Mutating a nanobody against a bacterial DUF1904 domain-containing protein

Target, the DUF1904 domain-containing protein: MPHLRFRAVEAHIVESLVPTLLNELSSLLSTARNAFTFELINTQYFAEGGVYPMVEVLWFGREQQTQDQIAQVITDQIRQLLGADSHLAVVFIPLQRTAYYLDGQHF

Starting binder, a nanobody (VHH): QVQLVESGGGSVQPGESLRLSCQASGRLSDLNNVAWYRQAPGKQRELVARILSSGRAFYGDSAWGRFTISRDNTRNTVYLQMTSLNVEDTAVYYCNGKQVDDDYFGEPKEYWGRGTQVTVSS

Modelled complex:
Amino acid sequence: MPHLRFRAVEAHIVESLVPTLLNELSSLLSTARNAFTFELINTQYFAEGGVYPMVEVLWFGREQQTQDQIAQVITDQIRQLLGADSHLAVVFIPLQRTAYYLDGQHF
Amino acid sequence: QVQLVESGGGSVQPGESLRLSCQASGRLSDLNNVAWYRQAPGKQRELVARILSSGRAFYGDSAWGRFTISRDNTRNTVYLQMTSLNVEDTAVYYCNGKQVDDDYFGEPKEYWGRGTQVTVSS
């Protein structure tokens, strides 16, 4: 059930990332492939210094080490497409299982 | 069910090398990832290395630069090549494998081997 939300990234970049992110993140997290969602959030930015890609990961959370490994995978794959010196952020948003309902029942 | 069997442990002197093997009873490719953990007496189990199905590897702080994890799907085996061993590497080394459940909401199945002892002493 990890939900990945992309901001300030072109749609074709997200389309290119999905297959490779799905492969590695489902392997890393031992999570069924159909539990992942990938979405692009179109936003208007009001920033003096420009914008850079941001990936929000909504998940139930695990150990810090696993979180670091996810961040490394996401960063590496984005940089493979945008360049090794690309600036980007990965933000983790932990969810409580009892606050997440699917088909009327929480996790 | 998957069974994991470690081998290759033993006693060595500081500075020497060992290669640990973890053999899976089924297809290694059916596991989402495989990892080596270790536990010294009186200490908590810690991650040594993890390898994804893609071949991407992660290393714990204690293993960085000295250990290499690899996998051979044809032999259903994951290896941990350990070099420059020191006395702090003395521990029981465990192979761990995780396999996703078919259920969308399922918890991953987790498999542990019995462990193999590595002792580094002069």

The site centred on the target's helical residues Glu24, Ser27 and Leu28, with Gln69, Gln72, Val73 and Asp76 on another helical stretch. The binder's CDR2 loop lay across both, CDR1 met the target around Ser27, and CDR3 reached from the target's Ser30 loop to its Arg97, Leu102 and Phe107. Numbering is sequential along each chain and follows no antibody scheme. All structures and outcomes here were computed, and none was confirmed by experiment.

Candidate 1. Ser53Thr changed a CDR2 residue that hydrogen-bonded to the target's Ser27 through both backbone and side chain. When it was put into the binder, predicted affinity rose, and this became the running best. Threonine kept both bonds. Its branched side chain may have steadied the loop, though the contacts alone did not explain the gain.

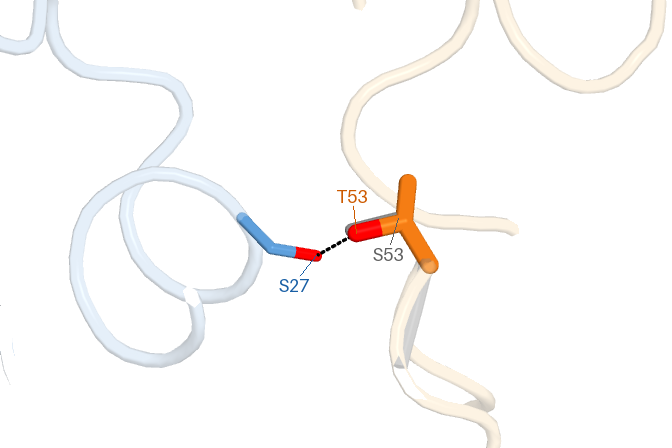
Ser53Thr beside the target's Ser27, with the old side chain gray, the new one orange and target residues blue. Each close-up shows one of several predicted models, with close polar atoms joined by dashes; the text counts only contacts that most of the models share.

Candidate 2. Ser54Ile replaced a hydrogen-bond partner of the target's Glu24, and Phe105Val replaced a CDR3 ring resting on the target's Leu102 and Phe107. After these mutations, the binder was predicted to bind far more loosely, and both were dropped. Ile54 touched Glu24 but could not hydrogen-bond to it, while Val105 made no lasting contact. Either loss could have mattered.

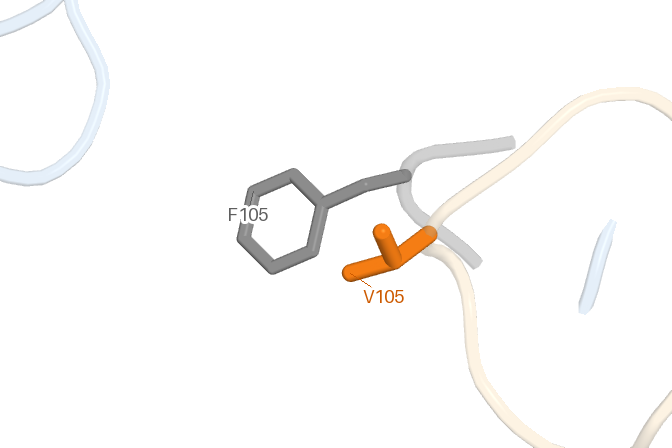
Phe105Val, with the old binder laid onto the new pose and no target residue close enough to draw.

Candidate 3. Leu52Ala, Phe58Tyr and Pro108Gly came together. Leu52 had lain against the target's Glu24, Ser27 and Leu28, Phe58 against its Leu28, Gln69, Gln72 and Val73, and Pro108 against its Ser30. The modelled interaction was severely undermined, and none was kept. The binder could not be placed reliably, so lost packing, an added hydroxyl and a looser CDR3 all remained possible causes.

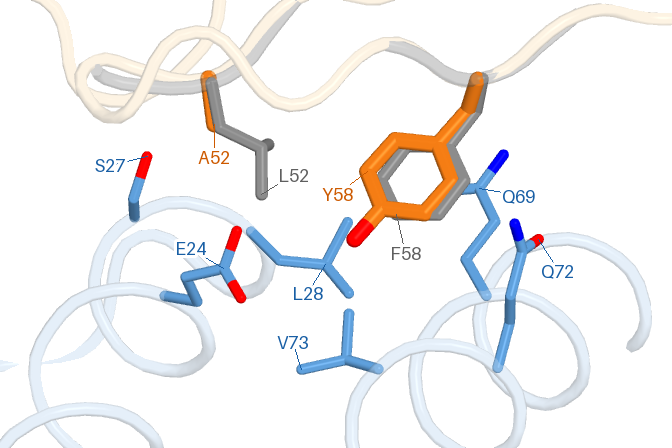
Phe58Tyr and Leu52Ala laid onto the earlier pose, near the target's Glu24, Leu28, Gln69 and Val73.

Candidate 4. Tyr104Pro replaced a CDR3 ring that touched the target's Ala35 and Leu102. According to the structural model, it left binding about the same, so the running best stood. Pro104 met the target's Leu102 and Phe107, and the binder's Phe105 picked up target Gln105, while its Phe58 lost target Gln72. These exchanges may have balanced out.

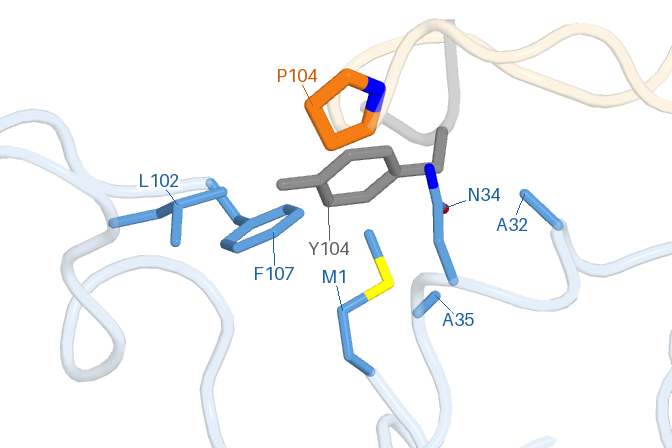
Tyr104Pro near the target's Ala35, Leu102 and Phe107.

Candidate 5. Phe58Ser removed the CDR2 ring lying on the target's Leu28, Gln69, Gln72 and Val73. With serine there, predicted affinity fell sharply, and the mutation was discarded. No dependable pose emerged. A small polar side chain probably could not cover the nonpolar surface of Leu28 and Val73.

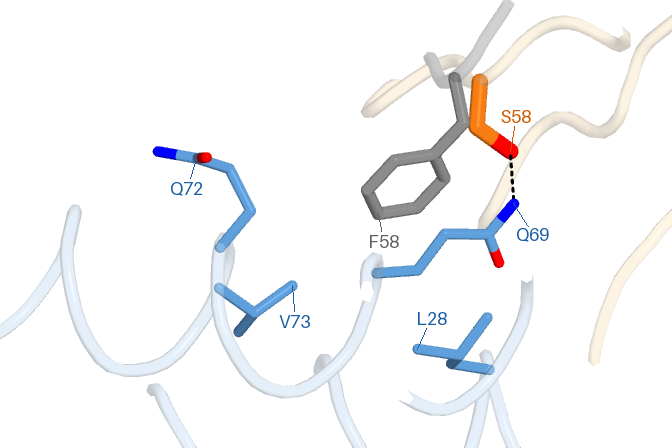
Phe58Ser with the target's Leu28, Gln69, Gln72 and Val73.

Candidate 6. Asn32Asp altered a CDR1 residue that touched the target's Ser27 and Ser30 and hydrogen-bonded to Ser27 and the backbone of Ser26. Phe105Pro removed the ring on the target's Leu102 and Phe107. After the pair, the binder was expected to bind more tightly, and it became the running best. Asp32 kept its neighbours except for the Ser26 bond, Pro105 had no stable partner, and the binder's Tyr104 left target Leu102. These losses did not explain the gain, but they suggested that a ring at binder position 105 was dispensable.

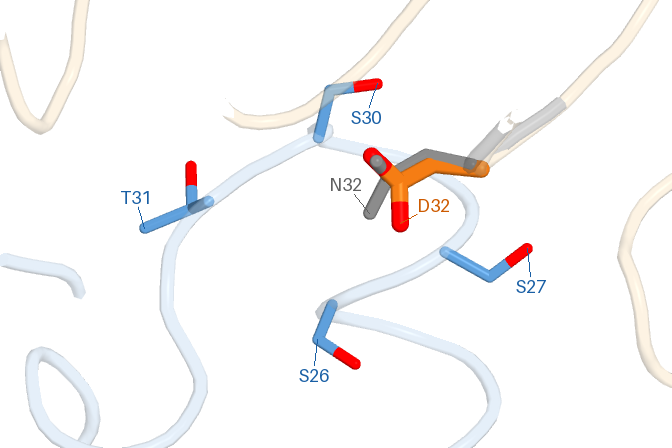
Asn32Asp beside the target's Ser26, Ser27, Ser30 and Thr31.

Candidate 7. Phe58Ser was tried on the new running best, where the ring still covered the target's Leu28, Gln69, Gln72 and Val73. Due to this mutation, the predicted interaction was greatly weakened, and it was set aside. This time there was a pose, in which Ser58 touched and hydrogen-bonded to the target's Gln69. That bond was apparently poor compensation for a broad buried surface.

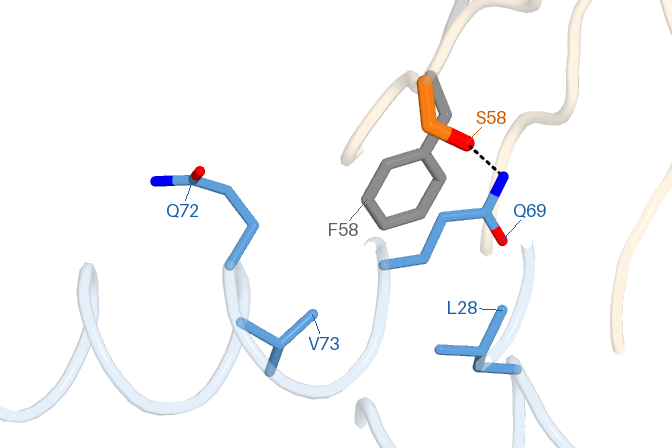
Phe58Ser among the target's Leu28, Gln69, Gln72 and Val73.

Candidate 8. Arg50Tyr changed a CDR2 residue that only grazed the target's Leu28 and Gln69, and Ser54Tyr replaced the serine bonded to the target's Glu24. In the model, the pair greatly decreased binding, and neither was retained. The binder's position became uncertain. The bulky rings may have crowded the interface, but their effects could not be separated.

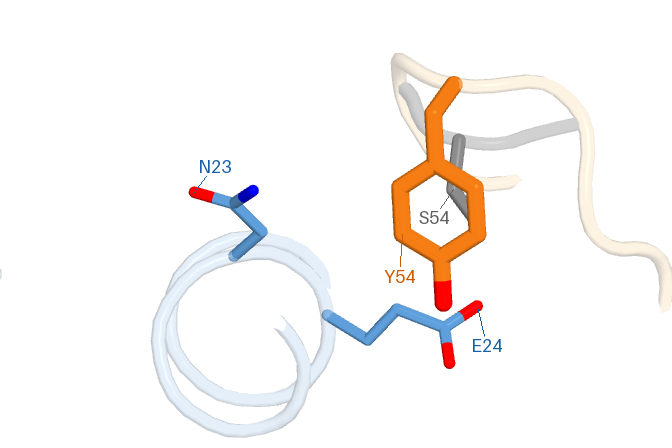
Ser54Tyr laid onto the earlier pose, beside the target's Asn23 and Glu24.

Candidate 9. Gln99Tyr changed a CDR3 residue that just brushed the target's Ser30. With tyrosine in place, predicted affinity held, and the running best was unchanged. Tyr99 was equally peripheral, which probably explained the tolerance. The binder's Asp102 gained packing and a hydrogen bond with target Arg33, and its Pro105 reached target Ala32, without evident net benefit.

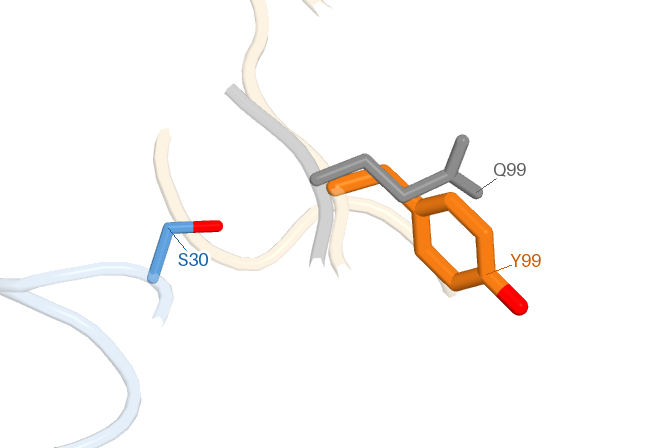
Gln99Tyr near the target's Ser30.

Candidate 10. Ser54Val, on its own, replaced the serine that touched and hydrogen-bonded to the target's Glu24. Afterwards the binder was predicted to bind much more loosely, so the serine stayed. Val54 still touched Glu24 but offered its carboxylate no donor. This pointed to the value of a small, well-placed hydroxyl, and suggested that Ser54Ile could have accounted for the loss in candidate 2.

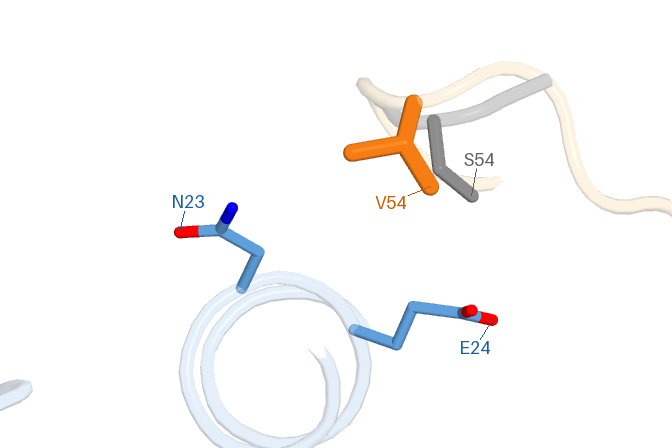
Ser54Val next to the target's Asn23 and Glu24.

Candidate 11. Asp32Asn, Arg56Tyr and Val100Ala were combined. Asp32 had contacted the target's Ser27 and Ser30, and Val100 its Ser30, Thr31 and Ala32. Arg56 had touched its Val73 and formed salt bridges with its Glu24 and Asp76. The computed interaction was weakened, and the set was dropped. Asn32 kept the same contacts, Ala100 lost target Ala32, and the binder's Ser54 stopped packing against Glu24, although CDR3 gained contacts with target Ala35 and Phe107. Tyr56 hydrogen-bonded to Asp76 but lacked a charge to match the acidic patch, a plausible though unisolated cause.

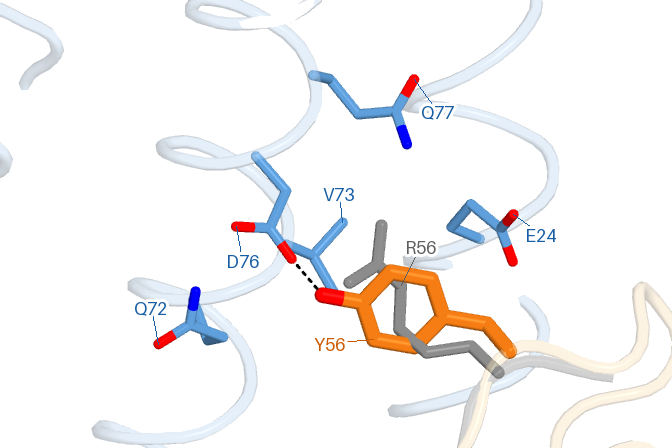
Arg56Tyr facing the target's Glu24, Val73 and Asp76.

Candidate 12. Asn33Ile replaced a CDR1 side chain hydrogen-bonded to the backbone of the target's Ser27 and Leu28. Ser54Glu changed the partner of target Glu24, and Phe58Gln the ring over target Leu28 and Val73. According to the model, these sharply decreased binding, and all were discarded. There was no trustworthy pose. Each was a plausible liability: isoleucine has no side-chain donor, glutamate would repel Glu24, and glutamine is polar where the ring was hydrophobic.

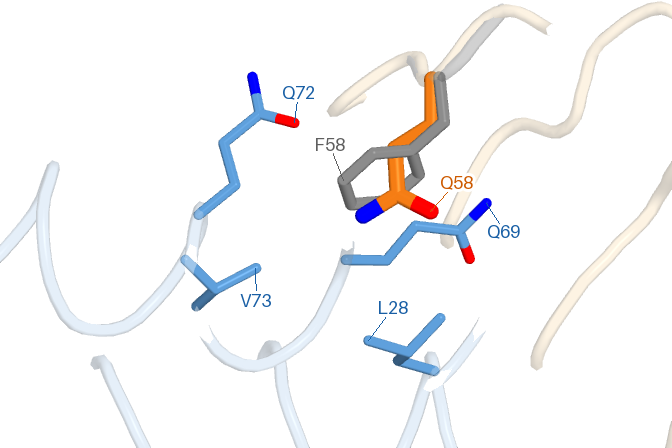
Phe58Gln laid onto the earlier pose, with the target's Leu28, Gln69, Gln72 and Val73.

Candidate 13. Leu52Tyr enlarged the residue nestled against the target's Glu24, Ser27 and Leu28, and Pro108Phe enlarged one touching its Ser30. When both went into the binder, predicted affinity fell steeply, and the running best stood. The model could not settle on a placement. Tyrosine may have been too large for the space, or CDR3 may have needed the proline's rigidity.

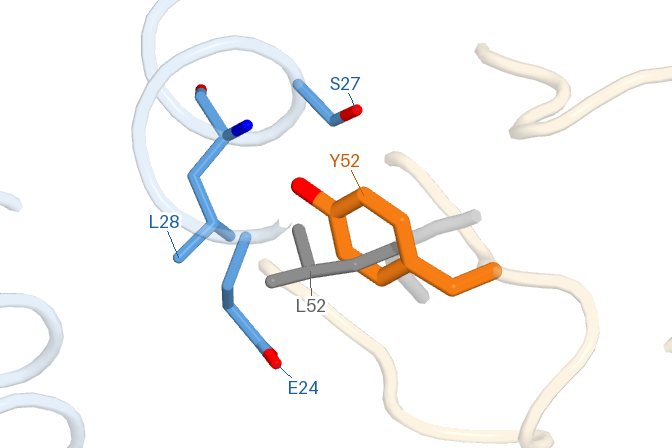
Leu52Tyr with the target's Glu24, Ser27 and Leu28.

Candidate 14. Asp32Glu lengthened the acid beside the target's Ser27 and Ser30, and Val100Thr put a hydroxyl on the residue lying along its Ser30, Thr31 and Ala32. After these changes, the binder was expected to bind far more loosely, and neither was carried forward. Glu32 preserved the old contacts. Thr100 hydrogen-bonded to the backbone of target Ser30 but packed only against Ala32. Reduced nonpolar contact may have contributed, though the contacts hardly explained so large a drop.

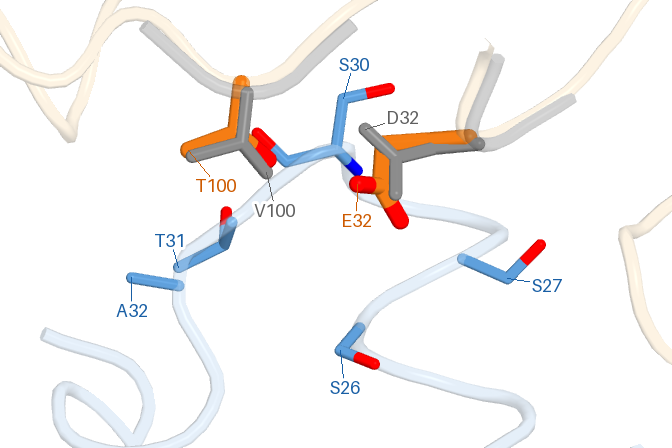
Asp32Glu and Val100Thr near the target's Ser27, Ser30, Thr31 and Ala32.

Candidate 15. Lys98Ser, Tyr104Pro and Pro105Trp all fell in CDR3. Lys98 had sat close to the target's similarly charged Arg62, while Tyr104 and Pro105 had no persistent contacts. Due to the three together, the predicted interaction was reinforced, giving a new running best. Ser98 hydrogen-bonded to the target's Ser30, Trp105 lay on its Leu102 and Phe107, and Pro104 stayed free. The binder's Glu107 also gained a salt bridge to target Arg97, and its Pro108 reached Arg62. Relieved repulsion and renewed aromatic packing were both credible reasons, but neither was isolated.

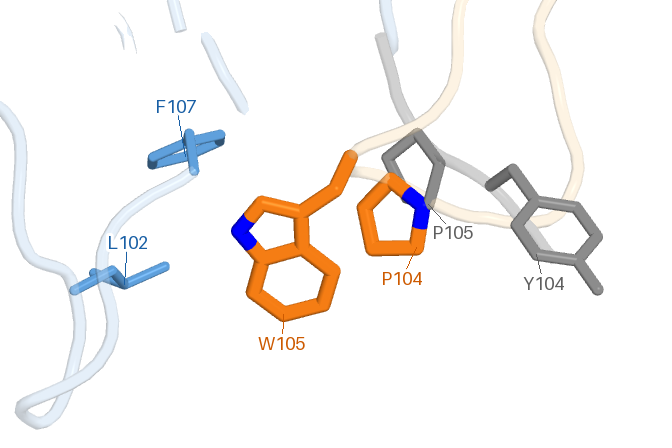
Pro105Trp and Tyr104Pro near the target's Leu102 and Phe107, with the old binder laid onto the new pose.

Candidate 16. Asn33Ser shortened the side chain that hydrogen-bonded to the backbone of the target's Ser27 and Leu28. According to the structural model, it decreased binding, so asparagine was retained. Ser33 only skimmed the target's Ser27, Leu28 and Ser30. Polarity alone seemed insufficient without the amide's reach to the backbone.

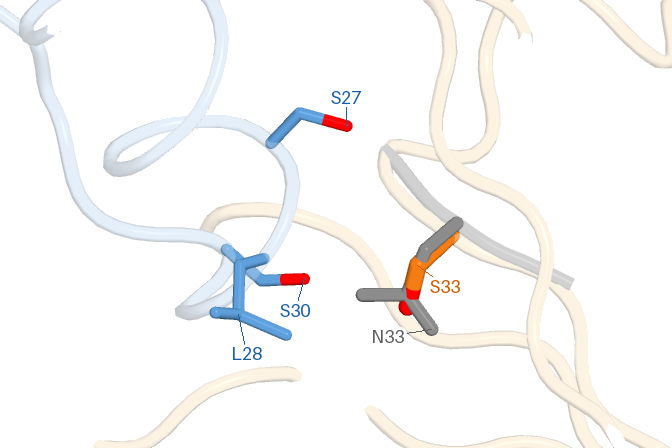
Asn33Ser near the target's Ser27, Leu28 and Ser30.

Candidate 17. Asn33Phe replaced that same backbone-binding amide, and Phe58Tyr added a hydroxyl to the ring on the target's Leu28, Gln69, Gln72 and Val73. With both present, predicted affinity fell a long way, and they were dropped. Phe33 merely packed against target Leu28, while Tyr58 hydrogen-bonded to target Glu24 and left Gln72. The binder's Asp32 and Thr53 lost their backbone bonds to target Ser27, and its Leu52 left Glu24. New bonds to target Ser30 and Glu63 evidently did not offset this disrupted network.

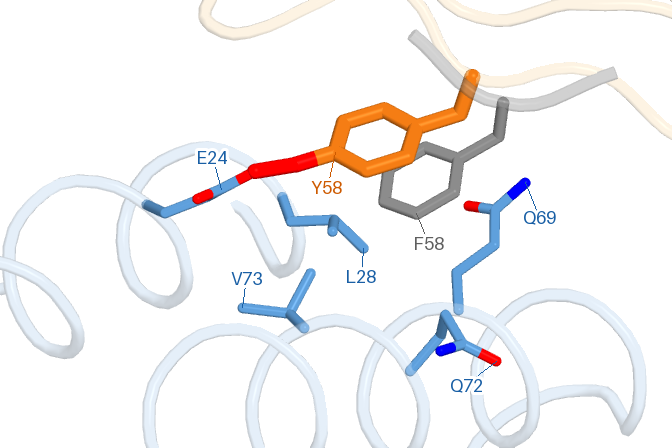
Phe58Tyr among the target's Glu24, Leu28, Gln69, Gln72 and Val73.

Candidate 18. Leu52Val shortened the side chain against the target's Glu24, Ser27 and Leu28, and Ser98Gly removed the hydroxyl bonded to its Ser30. Afterwards the binder was predicted to bind more loosely, and the running best stayed. Val52 no longer reached Glu24, and the binder's Ser54 and Arg56 lost their packing there too. Gly98 scarcely met Ser30, although the binder's Asn33 now bonded to it, and its Pro108 left target Arg62. Looser packing around Glu24 may have been costly, but either mutation could have contributed.

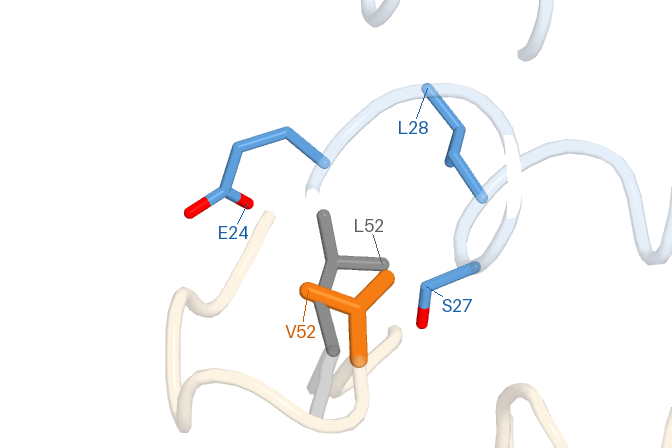
Leu52Val beside the target's Glu24, Ser27 and Leu28.

Candidate 19. Glu107Gln neutralised the binder's salt-bridge partner for the target's Arg97. The modelled interaction was essentially undisturbed, and the mutation was not adopted. Gln107 made only glancing contact with Arg97. The bridge probably added little, as often happens when water competes for charged groups.

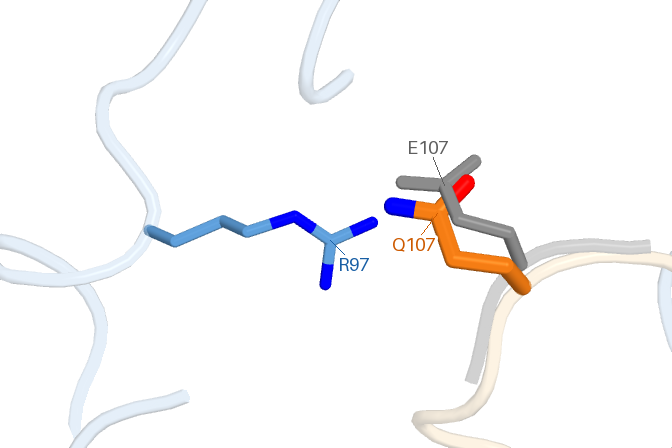
Glu107Gln near the target's Arg97.

The best design overall was candidate 15, which differed from the start by Asn32Asp, Ser53Thr, Lys98Ser, Tyr104Pro and Phe105Trp. Its predicted binding was far better than that of the starting binder, and its interface was modelled with confidence.

Final binder: QVQLVESGGGSVQPGESLRLSCQASGRLSDLDNVAWYRQAPGKQRELVARILTSGRAFYGDSAWGRFTISRDNTRNTVYLQMTSLNVEDTAVYYCNGSQVDDDPWGEPKEYWGRGTQVTVSS

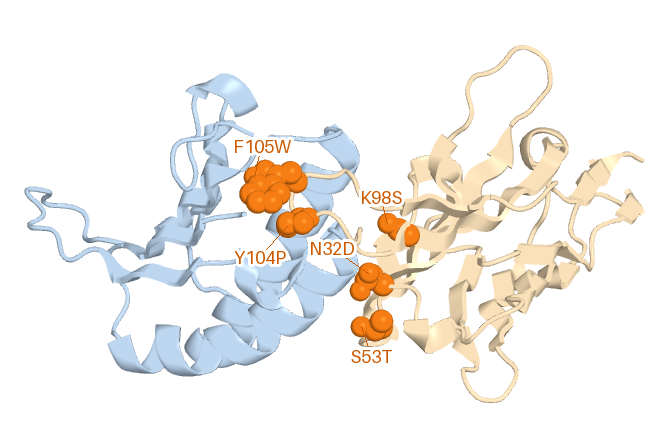
The whole final complex, with the target pale blue, the binder pale orange and side chains that differ from the start as orange spheres.

The predictions favored a binder anchored by CDR2 and CDR1. The clearest preferences were for Phe58 over the target's Leu28 and Val73, the small donor Ser54 at target Glu24, and the Asn33 amide reaching the target backbone at Ser27 and Leu28. Threonine was favored over serine at binder position 53, beside target Ser27.

Evidence from combined mutations was less certain. It favored a medium-sized hydrophobic Leu52 against target Leu28, a positive Arg56 between target Glu24 and Asp76, and Val100 and Pro108 by the target's Ser30 loop. The binder's Asp32, its neutral Ser98 near target Arg62, and its Trp105 on target Leu102 and Phe107 arrived in improved candidates without earning individual credit. Binder positions 99, 104 and 107 tolerated the changes tried.

The predictions argued against shrinking the ring at binder position 58 or making it polar, placing hydrophobic side chains at 54 or shortening 33. More tentatively, they argued against resizing 52 or leaving a positive charge near the target's Arg62.